# Redesigning a minibinder against an OmpA family protein

The target is an OmpA family protein from Lampropedia puyangensis, possibly a single domain of it.

Target sequence: MALENEGFSFTDDGMQLDLSGRILFDLNSSDVDLDTRHRIKKITTMFLEIGIDRIRLDGHTDDTGDARYNEALSKRRADAVAQLMVEDGYPANAIQTRGLGSQKPVARNNSSEGRASNRRVTVIVGAME

Starting minibinder: MTEEERKEVERKRLERKLGRLQELYAATEKFLEKHGQDEEVGRDSIDAVEKEIEATKEKLRAL

A model of the two together, with the target as the first chain:
């Protein structure tokens, strides 16, 4: 059982890195394909080098399916990205994950392209001090 | 808390955020100098930082 990071403070005003075309998922999946795996390593390498010491990963779904299912799937997506970043050297205690389900779309869900854009993980970089 | 006090607390918060964003911008520029100006993740990051700097300045002007 993972403990919550009590020392981790993150404001809603944290900066979102717009990587919306970089960390995408297929419908009903939290699997990370090879292109996305490569991008996660690049992101991790840059964060370590420029000194980003706290992030939040928000998982998202499109609007199809059950809200509770989507919340769980989105959390699994965020967790999958976090696990890969830790494997690449990012400190586990520096990452918070959330599953937001379909609550915050980036595109309209009335097209297949919009739905694909919503099946994503976003990175929030914020002032943690 | 008065409206004046609330605005001053928010001003100080935004000024601190702006300073940190400017430091992050500088660090990301340095990353791009080292790894190439066409580095995809670095370019996406510097664009995001610029956007957030501008948004923060707008909020400060609105106070």
């Amino acid at each position: 059982m993972a403990l919550e990071n009590e020392g981790f403070s993150f404001t809603d005003d944290g900066m979102q890195l717009d990587l919306s075309g970089r960390i995408l998922f297929d419908l009903n999946s939290s699997d990370v394909d090879l292109d996305t795996r490569h991008r996660i390593k690049k992101i991790t390498t840059m964060f370590l080098e420029i000194g980003i010491d706290r992030i939040r990963l928000d998982g998202h779904t499109d609007d199809t399916g059950d809200a509770r299912y989507n919340e769980a799937l989105s959390k699994r997506r965020a967790d999958a990205v976090a696990q890969l970043m830790v494997e690449d050297g990012y400190p586990a205690n520096a990452i918070q994950t959330r599953g937001l389900g379909s609550q915050k779309p980036v595109a309209r869900n009335n097209s297949s392209e919009g739905r694909a854009s919503n099946r994503r993980v976003t990175v929030i970089v914020g002032a943690m001090e | 808390m008065t409206e004046e006090e609330r605005k001053e607390v928010e001003r100080k918060r935004l000024e601190r955020k702006l300073g940190r964003l400017q430091e992050l911008y500088a660090a990301t520029e340095k990353f791009l100098e080292k790894h190439g100006q066409d580095e995809e993740v670095g370019r996406d990051s510097i664009d995001a930082v610029e956007k957030e700097i501008e948004a923060t300045k707008e909020k400060l002007r609105a106070l």

Every structure and outcome described here was predicted by computation, and none was measured.

1. The first design put phenylalanine in place of Leu24 and tyrosine in place of Asp44. In silico it was about level with its parent, the starting binder, which was kept. Leu24, in the binder's first helix, had packed against the target's Met15, Ile50 and Ile52, and the larger ring reached Leu17 as well. In the second helix, Tyr44 still lay against the target's Leu19 but traded a salt bridge to Arg22 for simple packing. A gain and a loss may have cancelled, or neither may have mattered much.

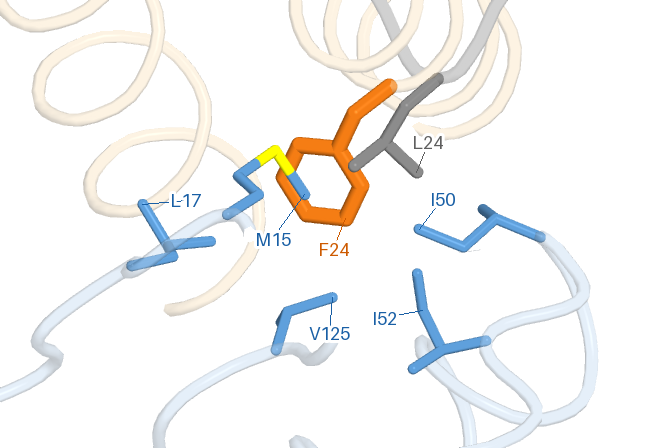
Phenylalanine in place of Leu24 near the target's Met15, Leu17, Ile50 and Ile52, with the old side chain gray, the new one orange and target residues blue. Throughout, dashed lines are the polar contacts of just the one model drawn; some don't hold up in repeat predictions, and the text doesn't count them.

2. With leucine in place of Phe31 and isoleucine in place of Val49, the design underperformed badly in silico and was dropped. Phe31, in the first helix, had rested on the target's Met46, Glu49 and Ile50, while Val49, in the second, met Met15. The variant could not be placed reliably on the target. Leucine may cover that helical patch less well than a broad ring, although the extra bulk at position 49 could also be responsible.

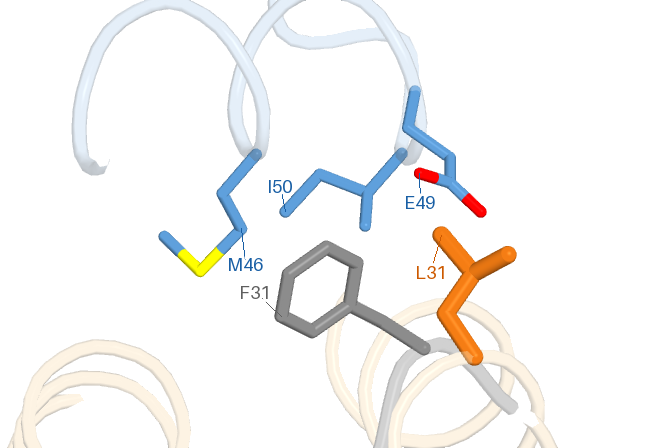
Leucine in place of Phe31, overlaid on the parent's pose beside the target's Met46, Glu49 and Ile50.

3. Isoleucine in place of Val41, together with leucine in place of Glu52, made no real difference in silico, so the parent stayed. Both sites lie in the second helix. Val41 had packed on the target's Lys42, Ile43 and Met46, and isoleucine kept Ile43 and Met46 only. Position 52 switched from the target's Met15 to Leu17, and the binder's Ser45 picked up Leu19. The extra hydrophobic surface seems merely to have rearranged the packing.

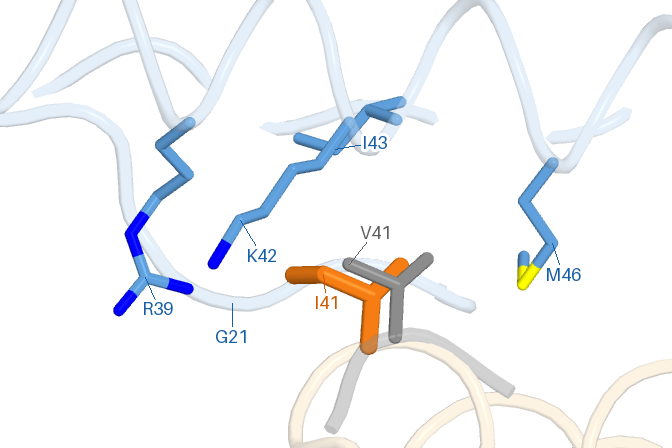
Isoleucine in place of Val41, with the target's Lys42, Ile43 and Met46.

4. Next came leucine in place of Glu40 and aspartate in place of Glu52, a pair that underperformed the parent by a wide margin in silico and was discarded. Glu40, early in the second helix, had formed a salt bridge with Arg22 in a target loop, and Glu52 had packed on the target's Met15. No dependable pose emerged. Leucine cannot pair with arginine's charge, and aspartate has less chain to pack with, so either change could have hurt.

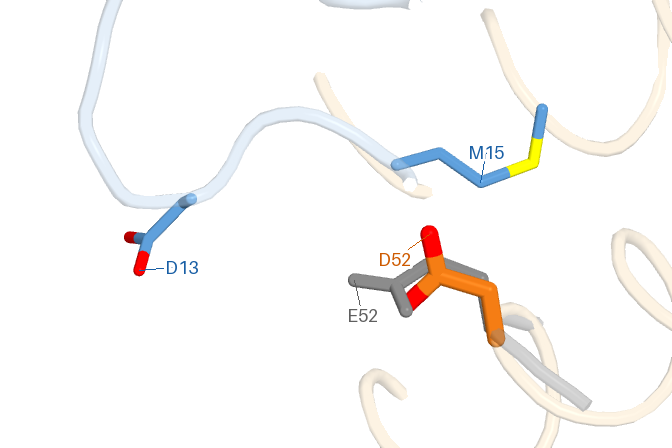
Aspartate in place of Glu52, overlaid on the parent's pose near the target's Asp13 and Met15.

5. Isoleucine in place of Glu40, made alone, underperformed in silico and was not kept. The position of the binder was again uncertain. Both designs that put a hydrocarbon side chain here had now fallen behind, which suggests that the carboxylate's pairing with the target's Arg22 helps to locate the binder.

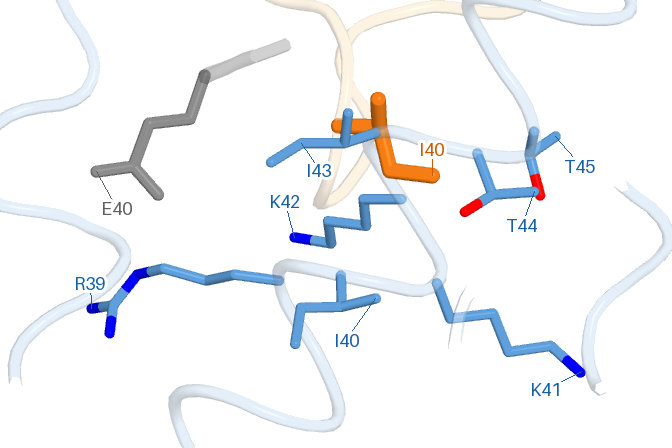
Isoleucine in place of Glu40, overlaid on the parent's pose near the target's Arg39, Lys42 and Ile43.

6. A design with leucine in place of Ser45 outperformed the parent in silico and became the new parent. The small, polar serine in the second helix had touched only the target's Met46. Leucine kept that contact and extended to the strand residues Phe8 and Met15. The pose shifted too, bringing the binder's Asp44 and Ala48 onto the target's Phe8, and its Leu21 onto Phe10. Leucine probably filled a hydrophobic space between the target's helix and strands that serine had left open.

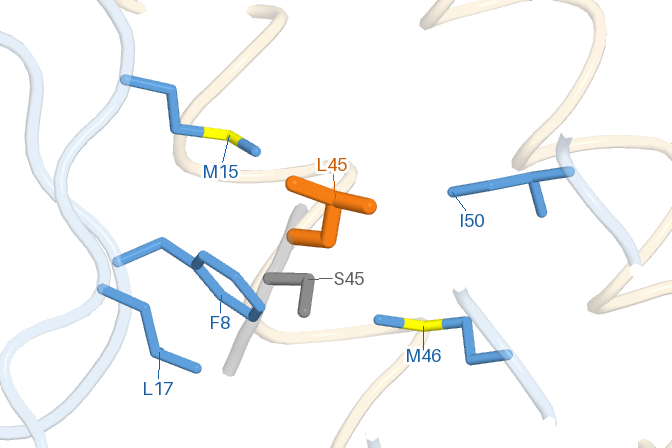
Leucine in place of Ser45 among the target's Phe8, Met15, Leu17, Met46 and Ile50.

7. Leucine in place of Val41 was combined with serine in place of Asp44. This design also outperformed its parent in silico, and both mutations were carried forward. In the shifted pose, Val41 had lain on the target's Phe8 and Met46, whereas leucine settled along the helix at Lys42, Ile43 and Met46. Asp44 had packed on the target's Phe8 and paired with Arg22, and serine instead made a hydrogen bond to the Phe8 backbone. The binder's Arg20 gained packing and a backbone hydrogen bond at the target's Glu129, while its Leu45 lost Met46. A longer hydrophobic side chain and a compact hydroxyl both look suited to their surroundings, but the credit cannot be divided.

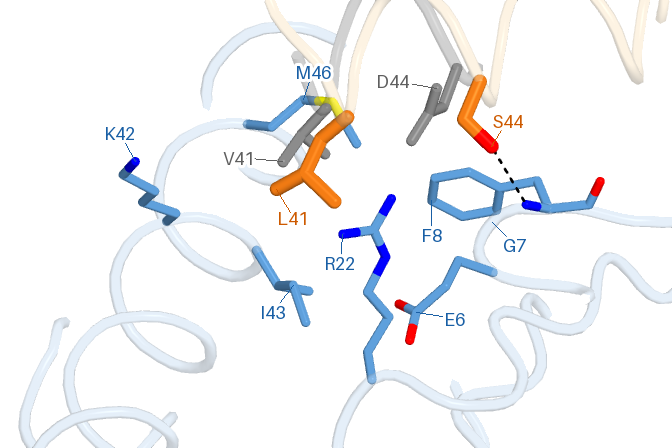
Leucine in place of Val41 and serine in place of Asp44, with the target's Phe8, Arg22, Lys42, Ile43 and Met46.

8. In the first helix, histidine in place of Arg20 and lysine in place of Leu24 underperformed in silico, leaving the parent unchanged. Arg20 had packed against Met128 and Glu129 at the end of the target chain and hydrogen-bonded to their backbone. The shorter histidine held no lasting contact. Leu24 had only grazed the target's Leu17, Ile50 and Met128, and lysine was similarly loose near Ile50, Gly51 and Ile52. Losing arginine's reach and adding a charge beside hydrophobic residues are both plausible costs.

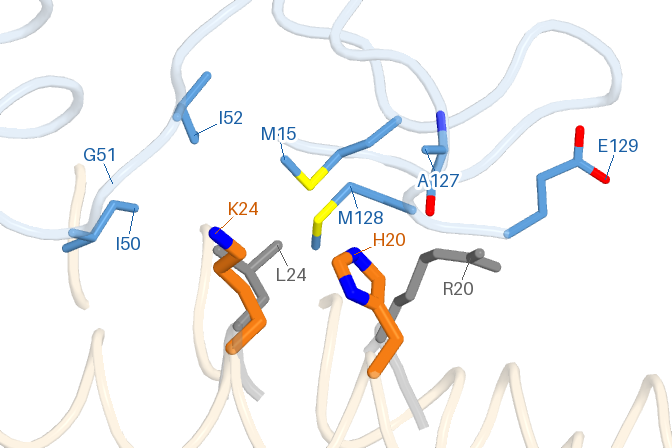
Histidine in place of Arg20 and lysine in place of Leu24, with the target's Ile50, Ile52, Met128 and Glu129.

9. Glutamate in place of Leu45 and arginine in place of Ala48 produced a design that underperformed severely in silico and was rejected. Leu45 had packed on the target's Phe8 and Leu17, and Ala48 on Phe8 and Phe10. The pose moved, leaving Glu45 against the target's Ile50 and Arg48 just brushing Leu17 and Asp18. The binder's Leu24 gained Ile50, but its Leu21 and Val49 left Phe10, and Ser44 lost its hydrogen bond. Charged groups are costly to bury, so these probably pushed the binder off the aromatic patch.

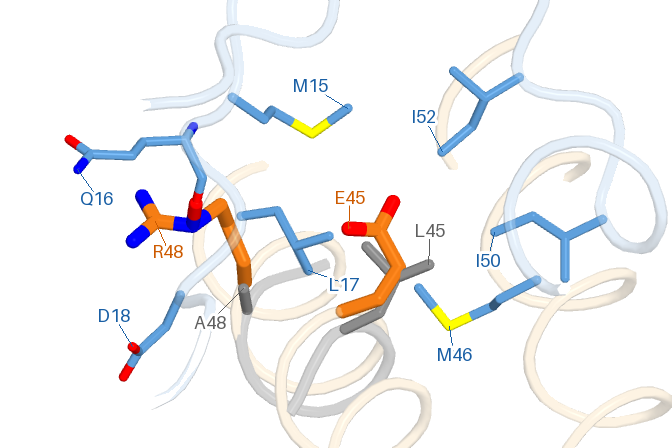
Glutamate in place of Leu45 and arginine in place of Ala48, with the target's Leu17, Asp18, Met46 and Ile50.

10. Tyrosine in place of Lys17 left in silico performance essentially unchanged and was not adopted. From the first helix, lysine had only skimmed the target's Gly14 and Met15. The ring packed properly on Met15, as aromatic side chains often do with methionine, but the binder's Arg20 lost its hydrogen bond to the target's Glu129. The one may have offset the other.

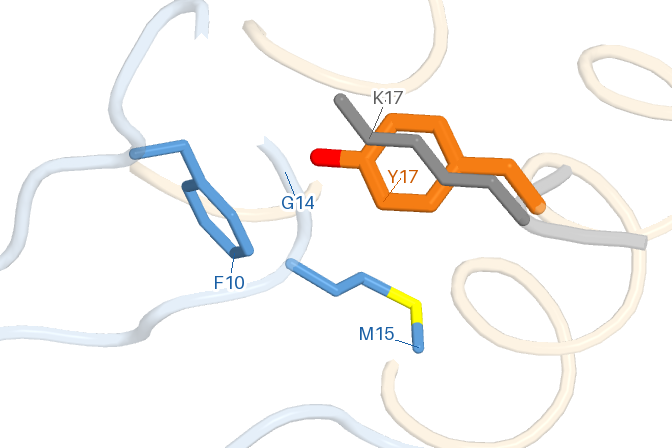
Tyrosine in place of Lys17, with the target's Phe10, Gly14 and Met15.

11. Tyrosine in place of Lys17 appeared again, now with arginine in place of Glu58. The design roughly matched the parent in silico and did not replace it. This time the ring left lysine's spot near the target's Gly14 and Met15 for a faint contact with Phe10, suggesting that it had no firm seat. Position 58, late in the second helix, made no persistent contact with either charge.

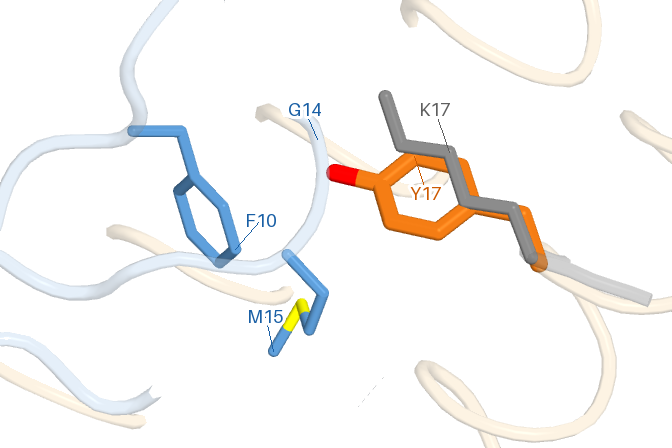
Tyrosine in place of Lys17 in this design, beside the target's Phe10, Gly14 and Met15.

12. The design carrying tyrosine in place of Glu52 neither outperformed nor underperformed in silico, and the parent was retained. Glu52 had packed on the target's Phe10, and tyrosine added Gly14 and Met15. Elsewhere, the binder's Leu24, Thr28 and Val49 gained the target's Ile52, Ile50 and Met15, respectively. However, its Leu21 and Ala48 came away from Phe10, and Arg20 lost its hydrogen bond to Met128. The larger side chain apparently redistributed contacts without improving the fit.

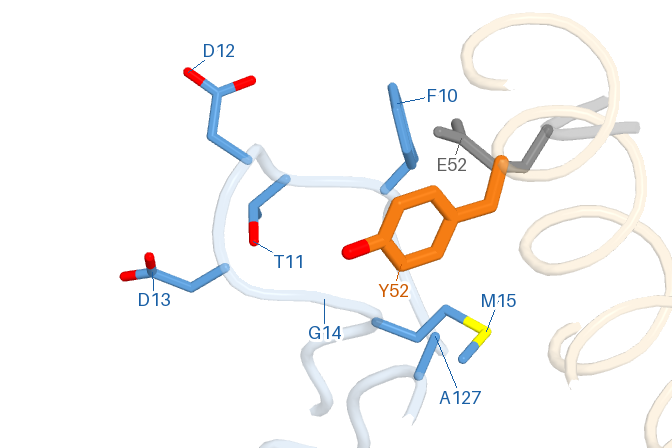
Tyrosine in place of Glu52, with the target's Phe10, Gly14 and Met15.

13. Near the end of the first helix, tyrosine in place of Lys34 was paired with lysine in place of His35. The result underperformed in silico and was set aside. Both original residues had held the target's Glu49, Lys34 through a salt bridge and His35 through a hydrogen bond and packing. Tyr34 scarcely reached Glu49, and Lys35 only grazed the target's Thr45. The binder's Arg20 also lost its bond to Glu129. Moving the positive charge along by one residue did not preserve the pairing, so its exact position probably matters.

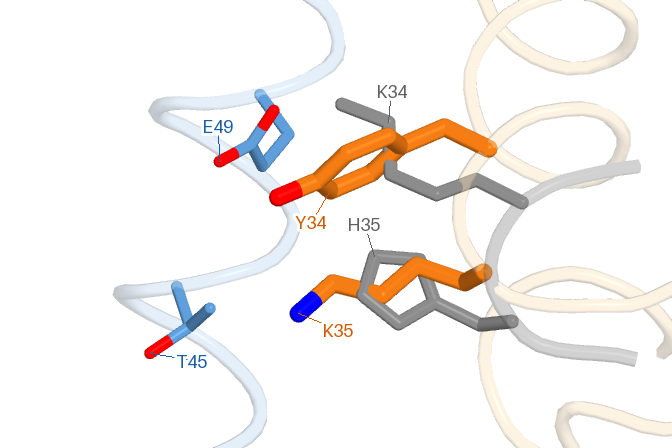
Tyrosine in place of Lys34 and lysine in place of His35, with the target's Thr45 and Glu49.

14. Glycine in place of Phe31, with asparagine in place of His35, underperformed heavily in silico and went no further. The prediction found no trustworthy placement. The mutations removed the ring that had covered the target's Met46, Glu49 and Ile50, along with the histidine that had bonded to Glu49. Glycine also tends to destabilize helices, so both the binder's shape and its contacts may have suffered.

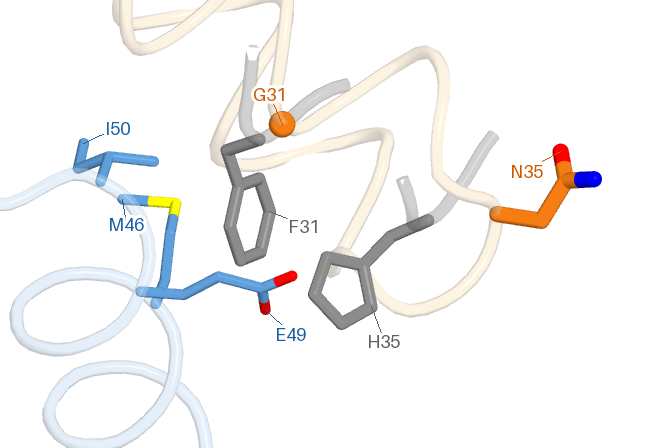
Glycine in place of Phe31 and asparagine in place of His35, with the target's Met46, Glu49 and Ile50.

15. On its own, serine in place of Phe31 greatly underperformed the parent in silico and was discarded. Serine touched the target's Glu49 and hydrogen-bonded to it, but no longer covered Met46 or Ile50. The binder's Leu41 exchanged the target's Lys42 for Phe8, Leu45 regained Met46, and Ala48 lost Phe10. This single mutation showed how much the prediction depended on Phe31. A new hydrogen bond apparently could not replace broad hydrophobic packing, which also fits the leucine and glycine designs.

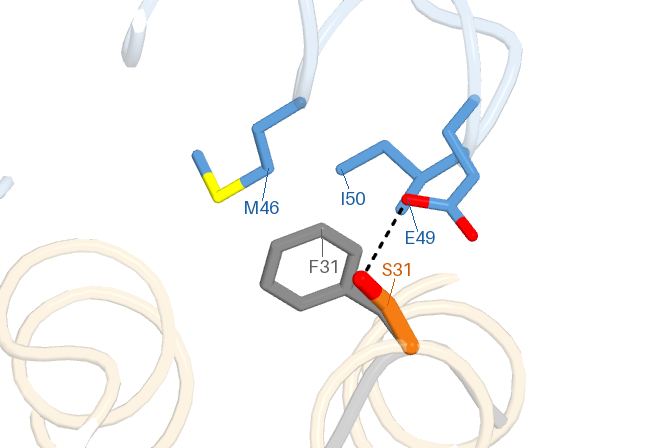
Serine in place of Phe31, facing the target's Met46, Glu49 and Ile50.

16. Alanine in place of Leu41 and isoleucine in place of Glu52 together underperformed in silico, and neither was kept. Leu41 had spanned the target's Lys42, Ile43 and Met46, but alanine reached only Met46. Ile52 kept glutamate's contact with the target's Phe10 and added Met15. The binder's Leu24, Thr28 and Leu45 gained packing, while Leu21 and Ala48 left Phe10 and Ser44 lost its hydrogen bond. The shrunken side chain at 41 is the likelier cause, since position 52 had tolerated tyrosine, though neither mutation was made alone.

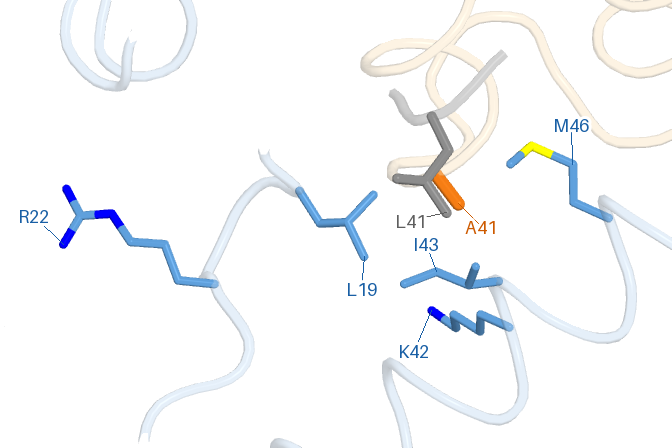
Alanine in place of Leu41, with the target's Leu19, Lys42, Ile43 and Met46.

17. With glutamine in place of Glu52, the design stayed on a par with the parent in silico and was not taken up. Glutamine packed on the target's Phe10 just as glutamate had. The binder's Val49 moved from Phe10 to Met15, Leu21 lost Phe10, and Leu24 and Thr28 gained the target's Ile52 and Ile50. The negative charge at this position therefore seems dispensable.

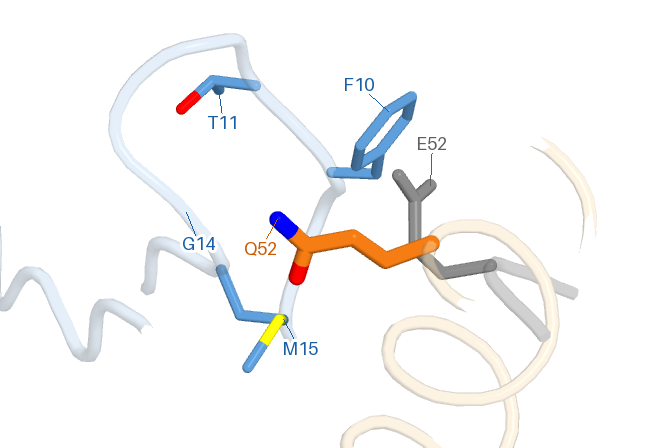
Glutamine in place of Glu52, with the target's Phe10, Gly14 and Met15.

18. Tyrosine in place of Lys17, joined by valine in place of Thr28, outperformed the parent in silico, and this design took over. Where lysine had hardly met the target's Gly14 and Met15, tyrosine packed on Met15 and Met128, and the binder's Arg13 also reached Met15. Val28, further along the first helix, touched the target's Ile50 as lightly as threonine had. Tyrosine alone had been neutral, so the gain seems to have required valine, by itself or in combination. Replacing a hydroxyl with a methyl may suit that nonpolar neighborhood, but valine's own contacts do not explain the result.

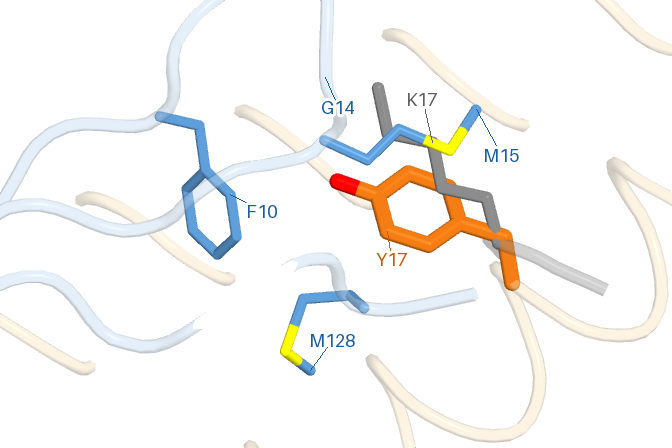
Tyrosine in place of Lys17, with the target's Phe10, Gly14, Met15 and Met128.

19. In the second helix, alanine in place of Glu50 and arginine in place of Glu58 brought no appreciable change in silico, so the parent stood. Neither position had a stable contact with the target before or after, which probably explains why such different side chains were tolerated.

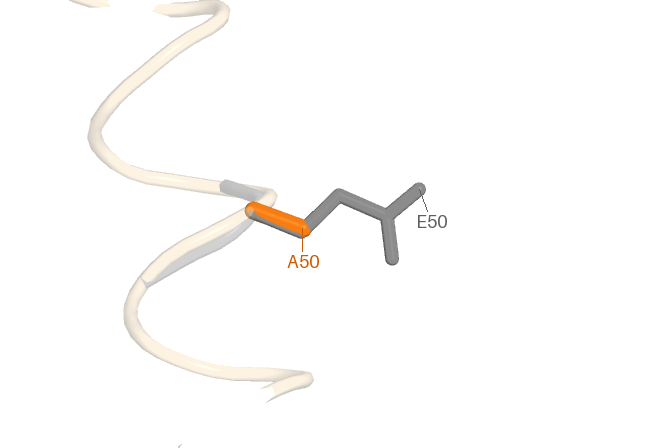
Alanine in place of Glu50, with no target residue near enough to be drawn.

The best design overall was design 18, which far outperformed the starting binder in silico and had a confidently predicted interface. It carried tyrosine in place of Lys17, valine in place of Thr28, leucine in place of Val41, serine in place of Asp44 and leucine in place of Ser45.

Final sequence: MTEEERKEVERKRLERYLGRLQELYAAVEKFLEKHGQDEELGRSLIDAVEKEIEATKEKLRAL

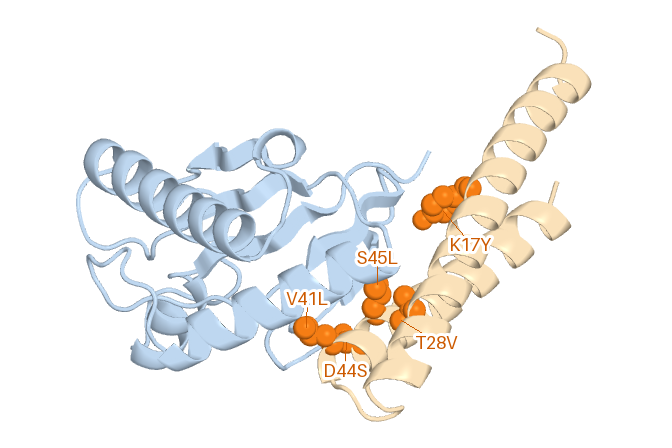
The whole final complex, with the target pale blue, the binder pale orange and the side chains that differ from the start shown as orange spheres.

For this target, the predictions favor a hydrophobic center that spans its helix and strands. On the binder, that means a broad ring such as Phe31 over the target's Met46, Glu49 and Ile50, and leucine at 45 against Phe8, Leu17 and Met46. These positions had the clearest support from single mutations. Leucine at 41 covered the target's Leu19, Lys42, Ile43 and Met46, and the binder's Leu21, Ala48 and Val49 gathered around Phe10. Tyrosine at 17, lying on the target's Met15 and Met128, was favored only in company with valine at 28.

Around that center, the predictions favor well-placed polar partners: the binder's Glu40 for the target's Arg22, Lys34 and His35 for Glu49, Ser44 for the Phe8 backbone, and Arg20 for the backbone at Glu129. Apart from Glu40, the evidence for these came from paired mutations.

The predictions argue against smaller side chains at binder position 31, hydrocarbons at 40 and, less directly, alanine at 41 or charges at 24, 45 and 48. Binder positions 50 and 58 appeared free to vary, and 52 accepted tyrosine or glutamine without benefit. Extra contacts in one place were often accompanied by losses in another, so the changes to favor are those that fill hydrophobic space while keeping the ring at 31 and the polar contacts to the target's Arg22 and Glu49.